The target was the putative Se/S carrier protein-like domain-containing protein from Desulfosporosinus.

Target sequence: MTYIVLFYTNSSAIKFAKFIQRFNYPGELIPLPRKLTSSCGMGVKFRFTQDLAGIISDEIEKIYAVEGNQYQLVYSAKD

Starting antibody Fv, numbered sequentially along each chain: VH: QVQLVQSGAEVKKPGASVKVSCKAFGYTFTINSIHWVRQAPGQGLEWVGWIYPKLDATNYAQKFQGRVTMTRDTSISTAYMELSRLRSDDTAVYYCAREDRLKFALDIWGQGTMVTVSS VL: DIQMTQSPSSVSASVGDRVTIACRASESISNYLNWYQQRPGKAPQLLIYAADNLQSGVPSRFSGSGSGTDFTLTINSLQPEDFATYYCQQSNDSRWTFGGGTKLEIK

Predicted structure:
Amino acid sequence: MTYIVLFYTNSSAIKFAKFIQRFNYPGELIPLPRKLTSSCGMGVKFRFTQDLAGIISDEIEKIYAVEGNQYQLVYSAKD
Amino acid sequence: QVQLVQSGAEVKKPGASVKVSCKAFGYTFTINSIHWVRQAPGQGLEWVGWIYPKLDATNYAQKFQGRVTMTRDTSISTAYMELSRLRSDDTAVYYCAREDRLKFALDIWGQGTMVTVSS
Amino acid sequence: DIQMTQSPSSVSASVGDRVTIACRASESISNYLNWYQQRPGKAPQLLIYAADNLQSGVPSRFSGSGSGTDFTLTINSLQPEDFATYYCQQSNDSRWTFGGGTKLEIK
């Protein structure tokens, strides 16, 4: 499944991309699509085949699953 | 309080194996890597490897490939390092340490476990 | 693997002195460089992370600088409790490496 991870800061996005790379899941730093709103303008796009709980921590604001041309919210820190 | 508590000292003969434990307290064990670092008497620090408990992912220093195995039991928040085919130059204090995921640094260290390998 | 070279290997200094310790990486590690202090008979402790960030509880007389391949730890106004060995360590790669250490002796 392809996901876009949203962060509270651009610094956290950069750090997460480096973090996930060590497990052979290279994350792509992207400018967020206009449909997605977050505390900062950058996210990480990556493919992940395991349980998302394995990589969630306090720096992550939201995670969207990418399904075709649509985004489905699958995690939110505030909910 | 956040801490790492290691198993006690070990004395082994050459050719044996040793398994050191590291129990975590006061933080989320599963999403913070545990590193193992050793120090021979009078020598510097030597990185052995890390384990990321939630994903059971590991990476080892090239020197230890094939002799070290890092495991964990998430139900008791405990990491393990097993070193096989011991030789006298494996005599060292073995530390476990927690990696802070945002600092990429070892911010909490165990007390160390002395492993002595002698005939 | 990335090799970390520390210099000097030992230094003697007096209380109140300024001491600098150098660390050089064999290739660029950006700012992924940490410093640790190890007092005799104790486990190491984190001093500085990401080249120049002080760990919580570390006195302000400690500072770090550098990026890329050349890094420096500075101790201003040396105190008796600073008698220890100092290690640099890179976290740029998945495989981490330590420098050889610098033993600081207080006269």

All structures and effects on binding here came from computer predictions, not measurements.

## Mutant 1

Heavy-chain A57K and L102G gave a better predicted binder than the start, and this became the running best. In CDR-H2, lysine lay against target F23, as alanine had. In CDR-H3, glycine gave up leucine's packing against target K15 and E59 and only grazed K15. The contacts did not explain the gain.

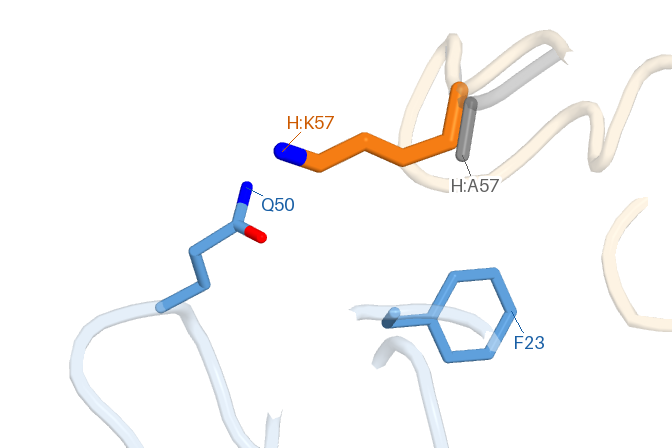
Heavy-chain A57K near target F23 and Q50, with the old side chain gray, the new one orange and target residues blue. The close-ups each come from a single predicted structure, whose polar contacts are dashed; the discussion ignores those that don't recur across predictions.

## Mutant 2

Heavy-chain F104T with light-chain N92I was a far poorer predicted binder than the running best. The phenylalanine had covered target K15, K18 and F19, while the asparagine's backbone had hydrogen-bonded to K18. The mutant could not be placed reliably, so its contacts were unknown, but threonine was probably too small to replace the ring.

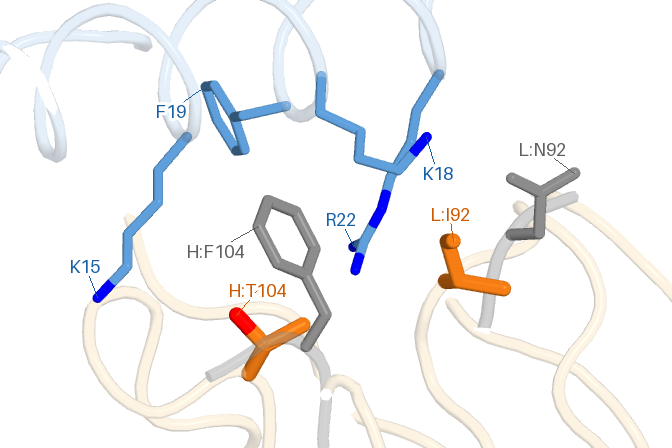
Heavy-chain F104T and light-chain N92I with target K15, K18 and F19.

## Mutant 3

Combining heavy-chain Y52F, D100E and R101D produced a poorer predicted binder. Phenylalanine still met target F19 and F23 but, lacking a hydroxyl, lost the hydrogen bond to the target G54 backbone. Arginine had touched target F19, bonded to the I55 backbone and formed a salt bridge with E59. Aspartate kept none of this, likely the main cost. Heavy-chain position 100 made no lasting contact either way.

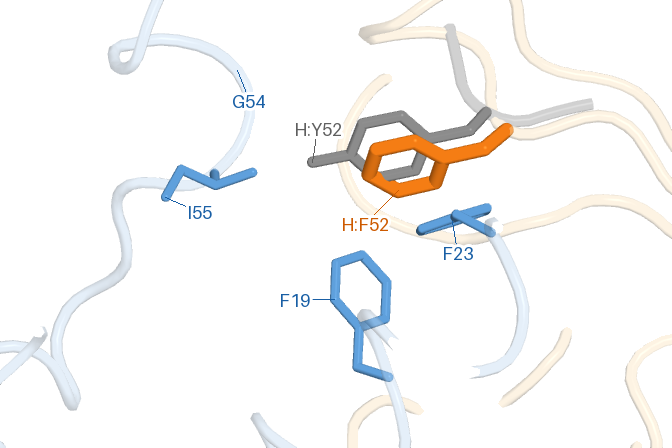
Heavy-chain Y52F beside target F19, F23 and G54.

## Mutant 4

With heavy-chain K57Y and F104Q, the antibody was a much poorer predicted binder. No reliable binding arrangement emerged to show what became of lysine's contact with target F23 or phenylalanine's with K15, K18 and F19. As in mutant 2, a polar residue had replaced the phenylalanine, making lost hydrophobic packing the common suspect.

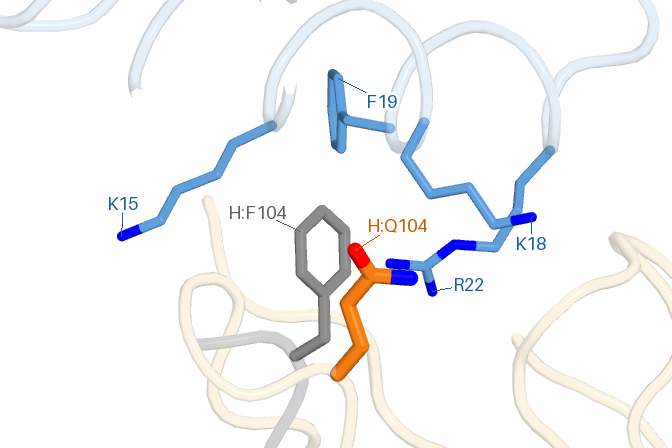
Heavy-chain F104Q with target K15, K18 and F19.

## Mutant 5

Heavy-chain K54R plus R101L made a poorer predicted binder. The new arginine kept lysine's contact with target G54 but not A53. Leucine still reached target F19 but could not bond to I55 or pair with E59, suggesting that hydrophobic contact alone was insufficient there.

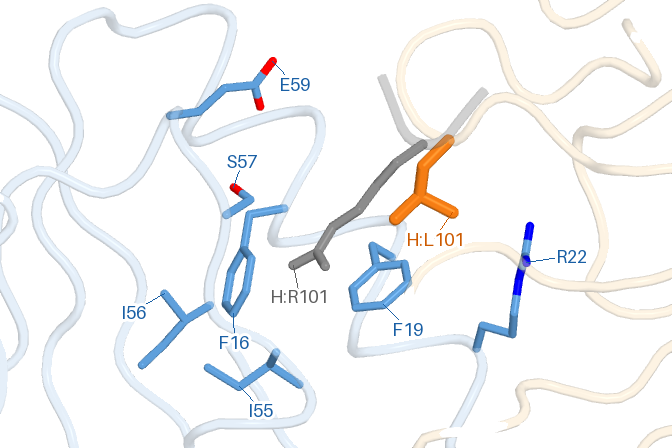
Heavy-chain R101L among target F19, I55, S57 and E59.

## Mutant 6

Heavy-chain S33I and K54G yielded a far better predicted binder, and both were carried forward. Isoleucine traded serine's hydrogen bond to target R22 for packing against F19 and F23, a natural match for a nonpolar side chain. Glycine largely gave up lysine's contacts with target A53 and G54, while neighboring heavy-chain L55 gained contacts with target F23 and F48 and a backbone hydrogen bond to Q50. Removing the lysine may have let the loop settle, though neither change was tested alone.

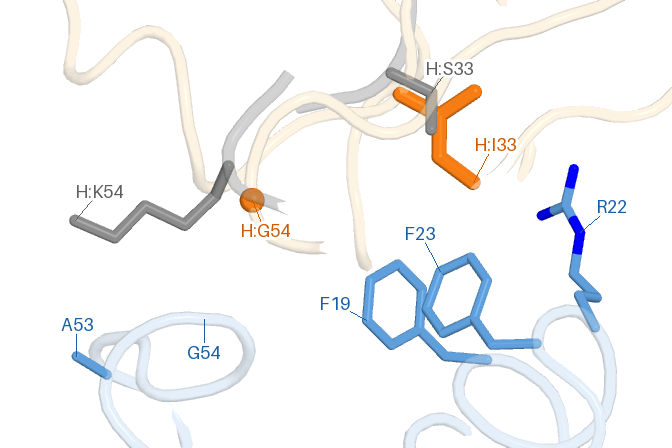
Heavy-chain S33I and K54G with target F19, R22, F23, A53 and G54.

## Mutant 7

Heavy-chain N32Y with light-chain W96F left predicted binding about level, and neither was kept. The first position had no stable target contact with either residue, and both rings at the second only brushed target R22. Light-chain S94 picked up packing against that arginine as heavy-chain W50 lost it.

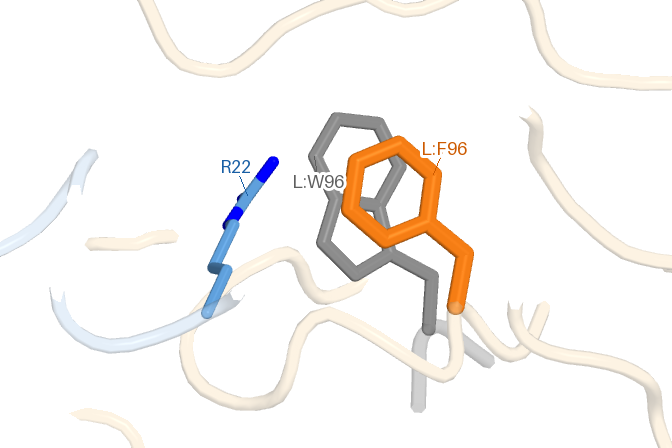
Light-chain W96F beside target R22.

## Mutant 8

Heavy-chain I31Q and R101K resulted in a poorer predicted binder. Glutamine engaged target S57 more fully than isoleucine had. Lysine preserved the salt bridge to target E59 but hydrogen-bonded to S57 instead of the I55 backbone, and heavy-chain F104 lost contact with target F19. Positive charge alone seemed not to replace arginine.

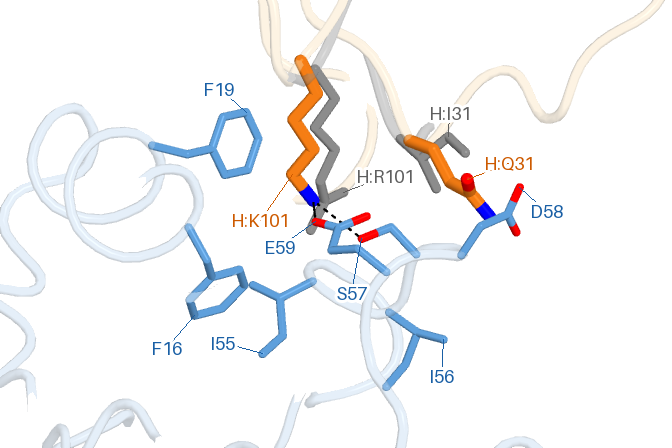
Heavy-chain R101K and I31Q near target F19, I55, S57 and E59.

## Mutant 9

Pairing heavy-chain Y52F with R101D gave a far poorer predicted binder. The hydroxyl's bond to target G54 disappeared again, as did arginine's contacts. Aspartate also put a negative charge near target E59, plausibly turning attraction into repulsion, and heavy-chain F104 came away from target K15 and F19.

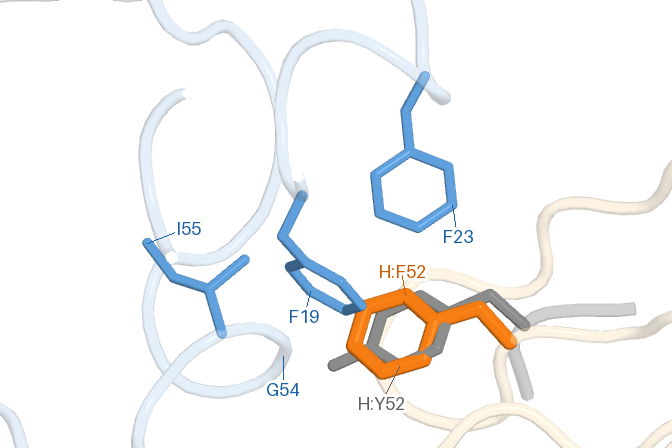
Heavy-chain Y52F with target F19, F23, G54 and I55.

## Mutant 10

Heavy-chain R101K with light-chain Q55H was a poorer predicted binder. The light-chain position made no persistent contact before or after, so this was the cleanest comparison of lysine with arginine. Lysine again kept target E59 but swapped the I55 backbone bond for one to S57. Arginine's broad guanidinium group was probably better able to hold I55 and E59 together.

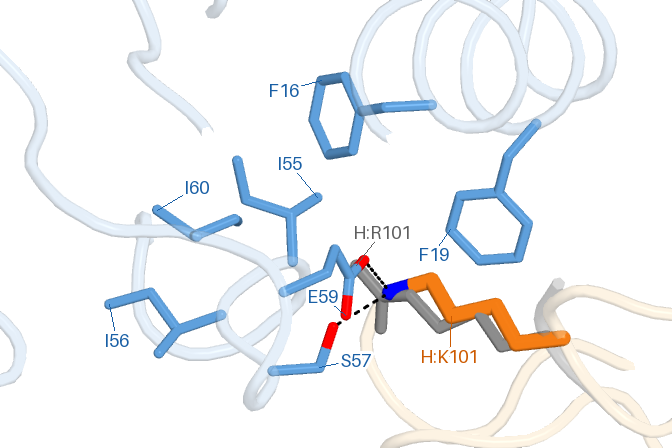
Heavy-chain R101K among target F19, I55, S57 and E59.

## Mutant 11

Heavy-chain I33S and Y52F plus light-chain N92S made a comparable predicted binder, so the running best stood. Isoleucine's packing against target F19 and F23 was lost, along with tyrosine's bond to target G54. Light-chain S92 kept the backbone bond to target K18, and light-chain S91 added another. Either that compensated, or the isoleucine and hydroxyl mattered less than their contacts suggested.

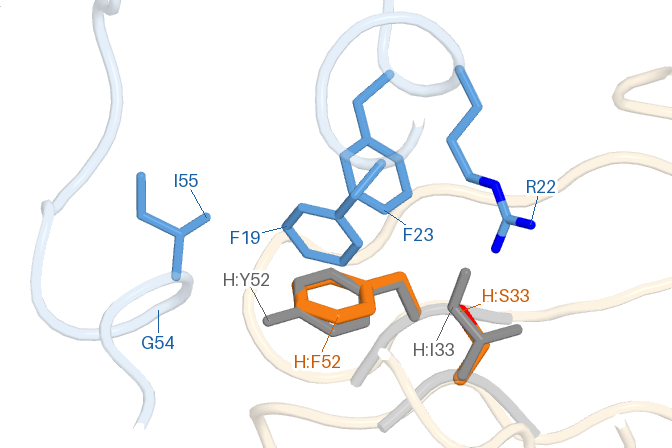
Heavy-chain Y52F and I33S near target F19, R22, F23 and G54.

## Mutant 12

Heavy-chain G102N and light-chain Y32G led to a poorer predicted binder. Asparagine rested against target K15, which glycine had only skimmed. Target K18, however, lost both the tyrosine's packing and its hydrogen bond to the light-chain N92 backbone, which probably outweighed that gain.

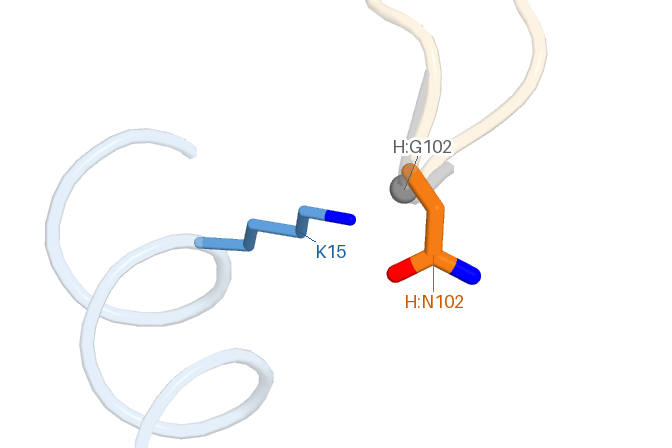
Heavy-chain G102N beside target K15.

## Mutant 13

Together, heavy-chain L55Y, R101K and G102Q made a much poorer predicted binder. Tyrosine bonded to the backbone of target D51 and I55 but lost leucine's contact with F23 and backbone bond to Q50. Glutamine reached target S12, K15 and E59, well beyond glycine's light touch. Lysine kept the target I55 bond this time but lost the E59 salt bridge. The added hydrogen bonds apparently could not cover the losses.

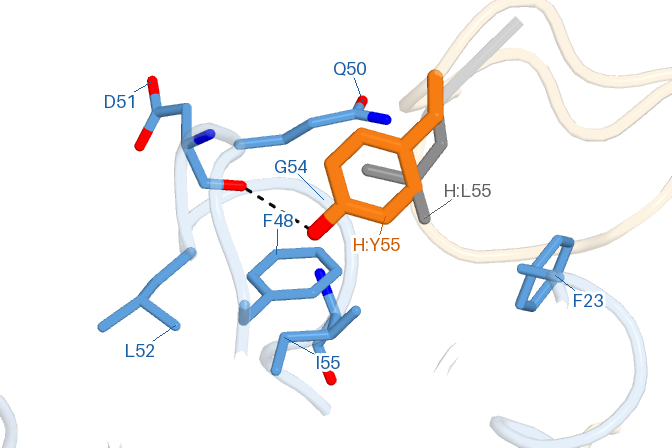
Heavy-chain L55Y among target F23, F48, Q50, D51 and I55.

## Mutant 14

Heavy-chain W50L and G54Y gave a similar predicted binder and were not kept. Leucine preserved tryptophan's contacts with target R22 and F23. Unlike glycine, tyrosine lay across target D51, A53 and G54 and hydrogen-bonded to D51, but heavy-chain L55 lost much of its packing. These effects may have canceled.

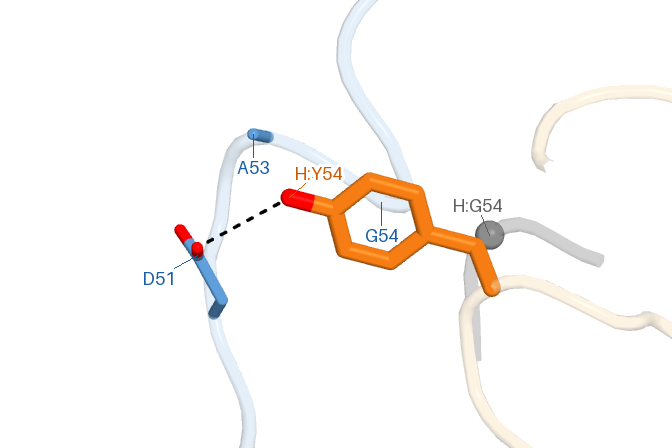
Heavy-chain G54Y with target D51, A53 and G54.

## Mutant 15

Heavy-chain N32Y and D100G with light-chain N92D produced a better predicted binder, which became the running best. Neither heavy-chain position held a stable contact before or after. The new aspartate retained the backbone bond to target K18 and added a salt bridge to it. That charge pairing was the likeliest explanation, although glycine could also have altered CDR-H3 flexibility.

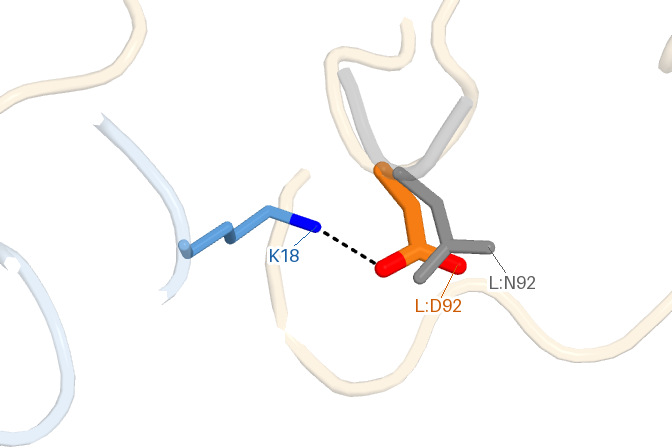
Light-chain N92D beside target K18.

## What the predictions favored

Mutant 15 was the overall best and a far better predicted binder than the start. It carried heavy-chain N32Y, S33I, K54G, A57K, D100G and L102G, plus light-chain N92D.

Final sequence: VH: QVQLVQSGAEVKKPGASVKVSCKAFGYTFTIYIIHWVRQAPGQGLEWVGWIYPGLDKTNYAQKFQGRVTMTRDTSISTAYMELSRLRSDDTAVYYCAREGRGKFALDIWGQGTMVTVSS VL: DIQMTQSPSSVSASVGDRVTIACRASESISNYLNWYQQRPGKAPQLLIYAADNLQSGVPSRFSGSGSGTDFTLTINSLQPEDFATYYCQQSDDSRWTFGGGTKLEIK

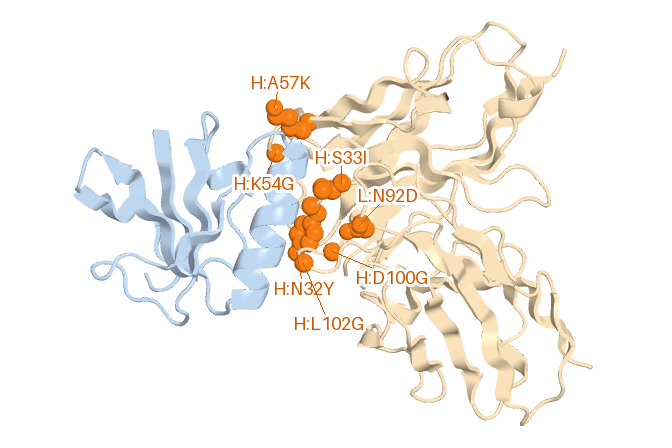
The final complex, with the target pale blue, the antibody pale orange and side chains that differ from the start as orange spheres.

The predictions favored hydrophobic cover over target F19 and F23, supplied by heavy-chain I33, W50, Y52 and L55, with some latitude at the first three. They also favored complementary charges around that patch: heavy-chain R101 for target E59, heavy-chain E99 (never varied) for target R22, and light-chain D92 for target K18. Aromatic rings at heavy-chain 104 and light-chain 32 appeared to suit the long nonpolar stem of target K18. Heavy-chain 54 fared best in designs with an uncharged residue, either glycine or tyrosine.

The changes to avoid were replacing heavy-chain R101, even with lysine, putting polar residues at heavy-chain 104, and stripping the ring from light-chain 32. Every mutant combined changes, so these single-position preferences remained inferences.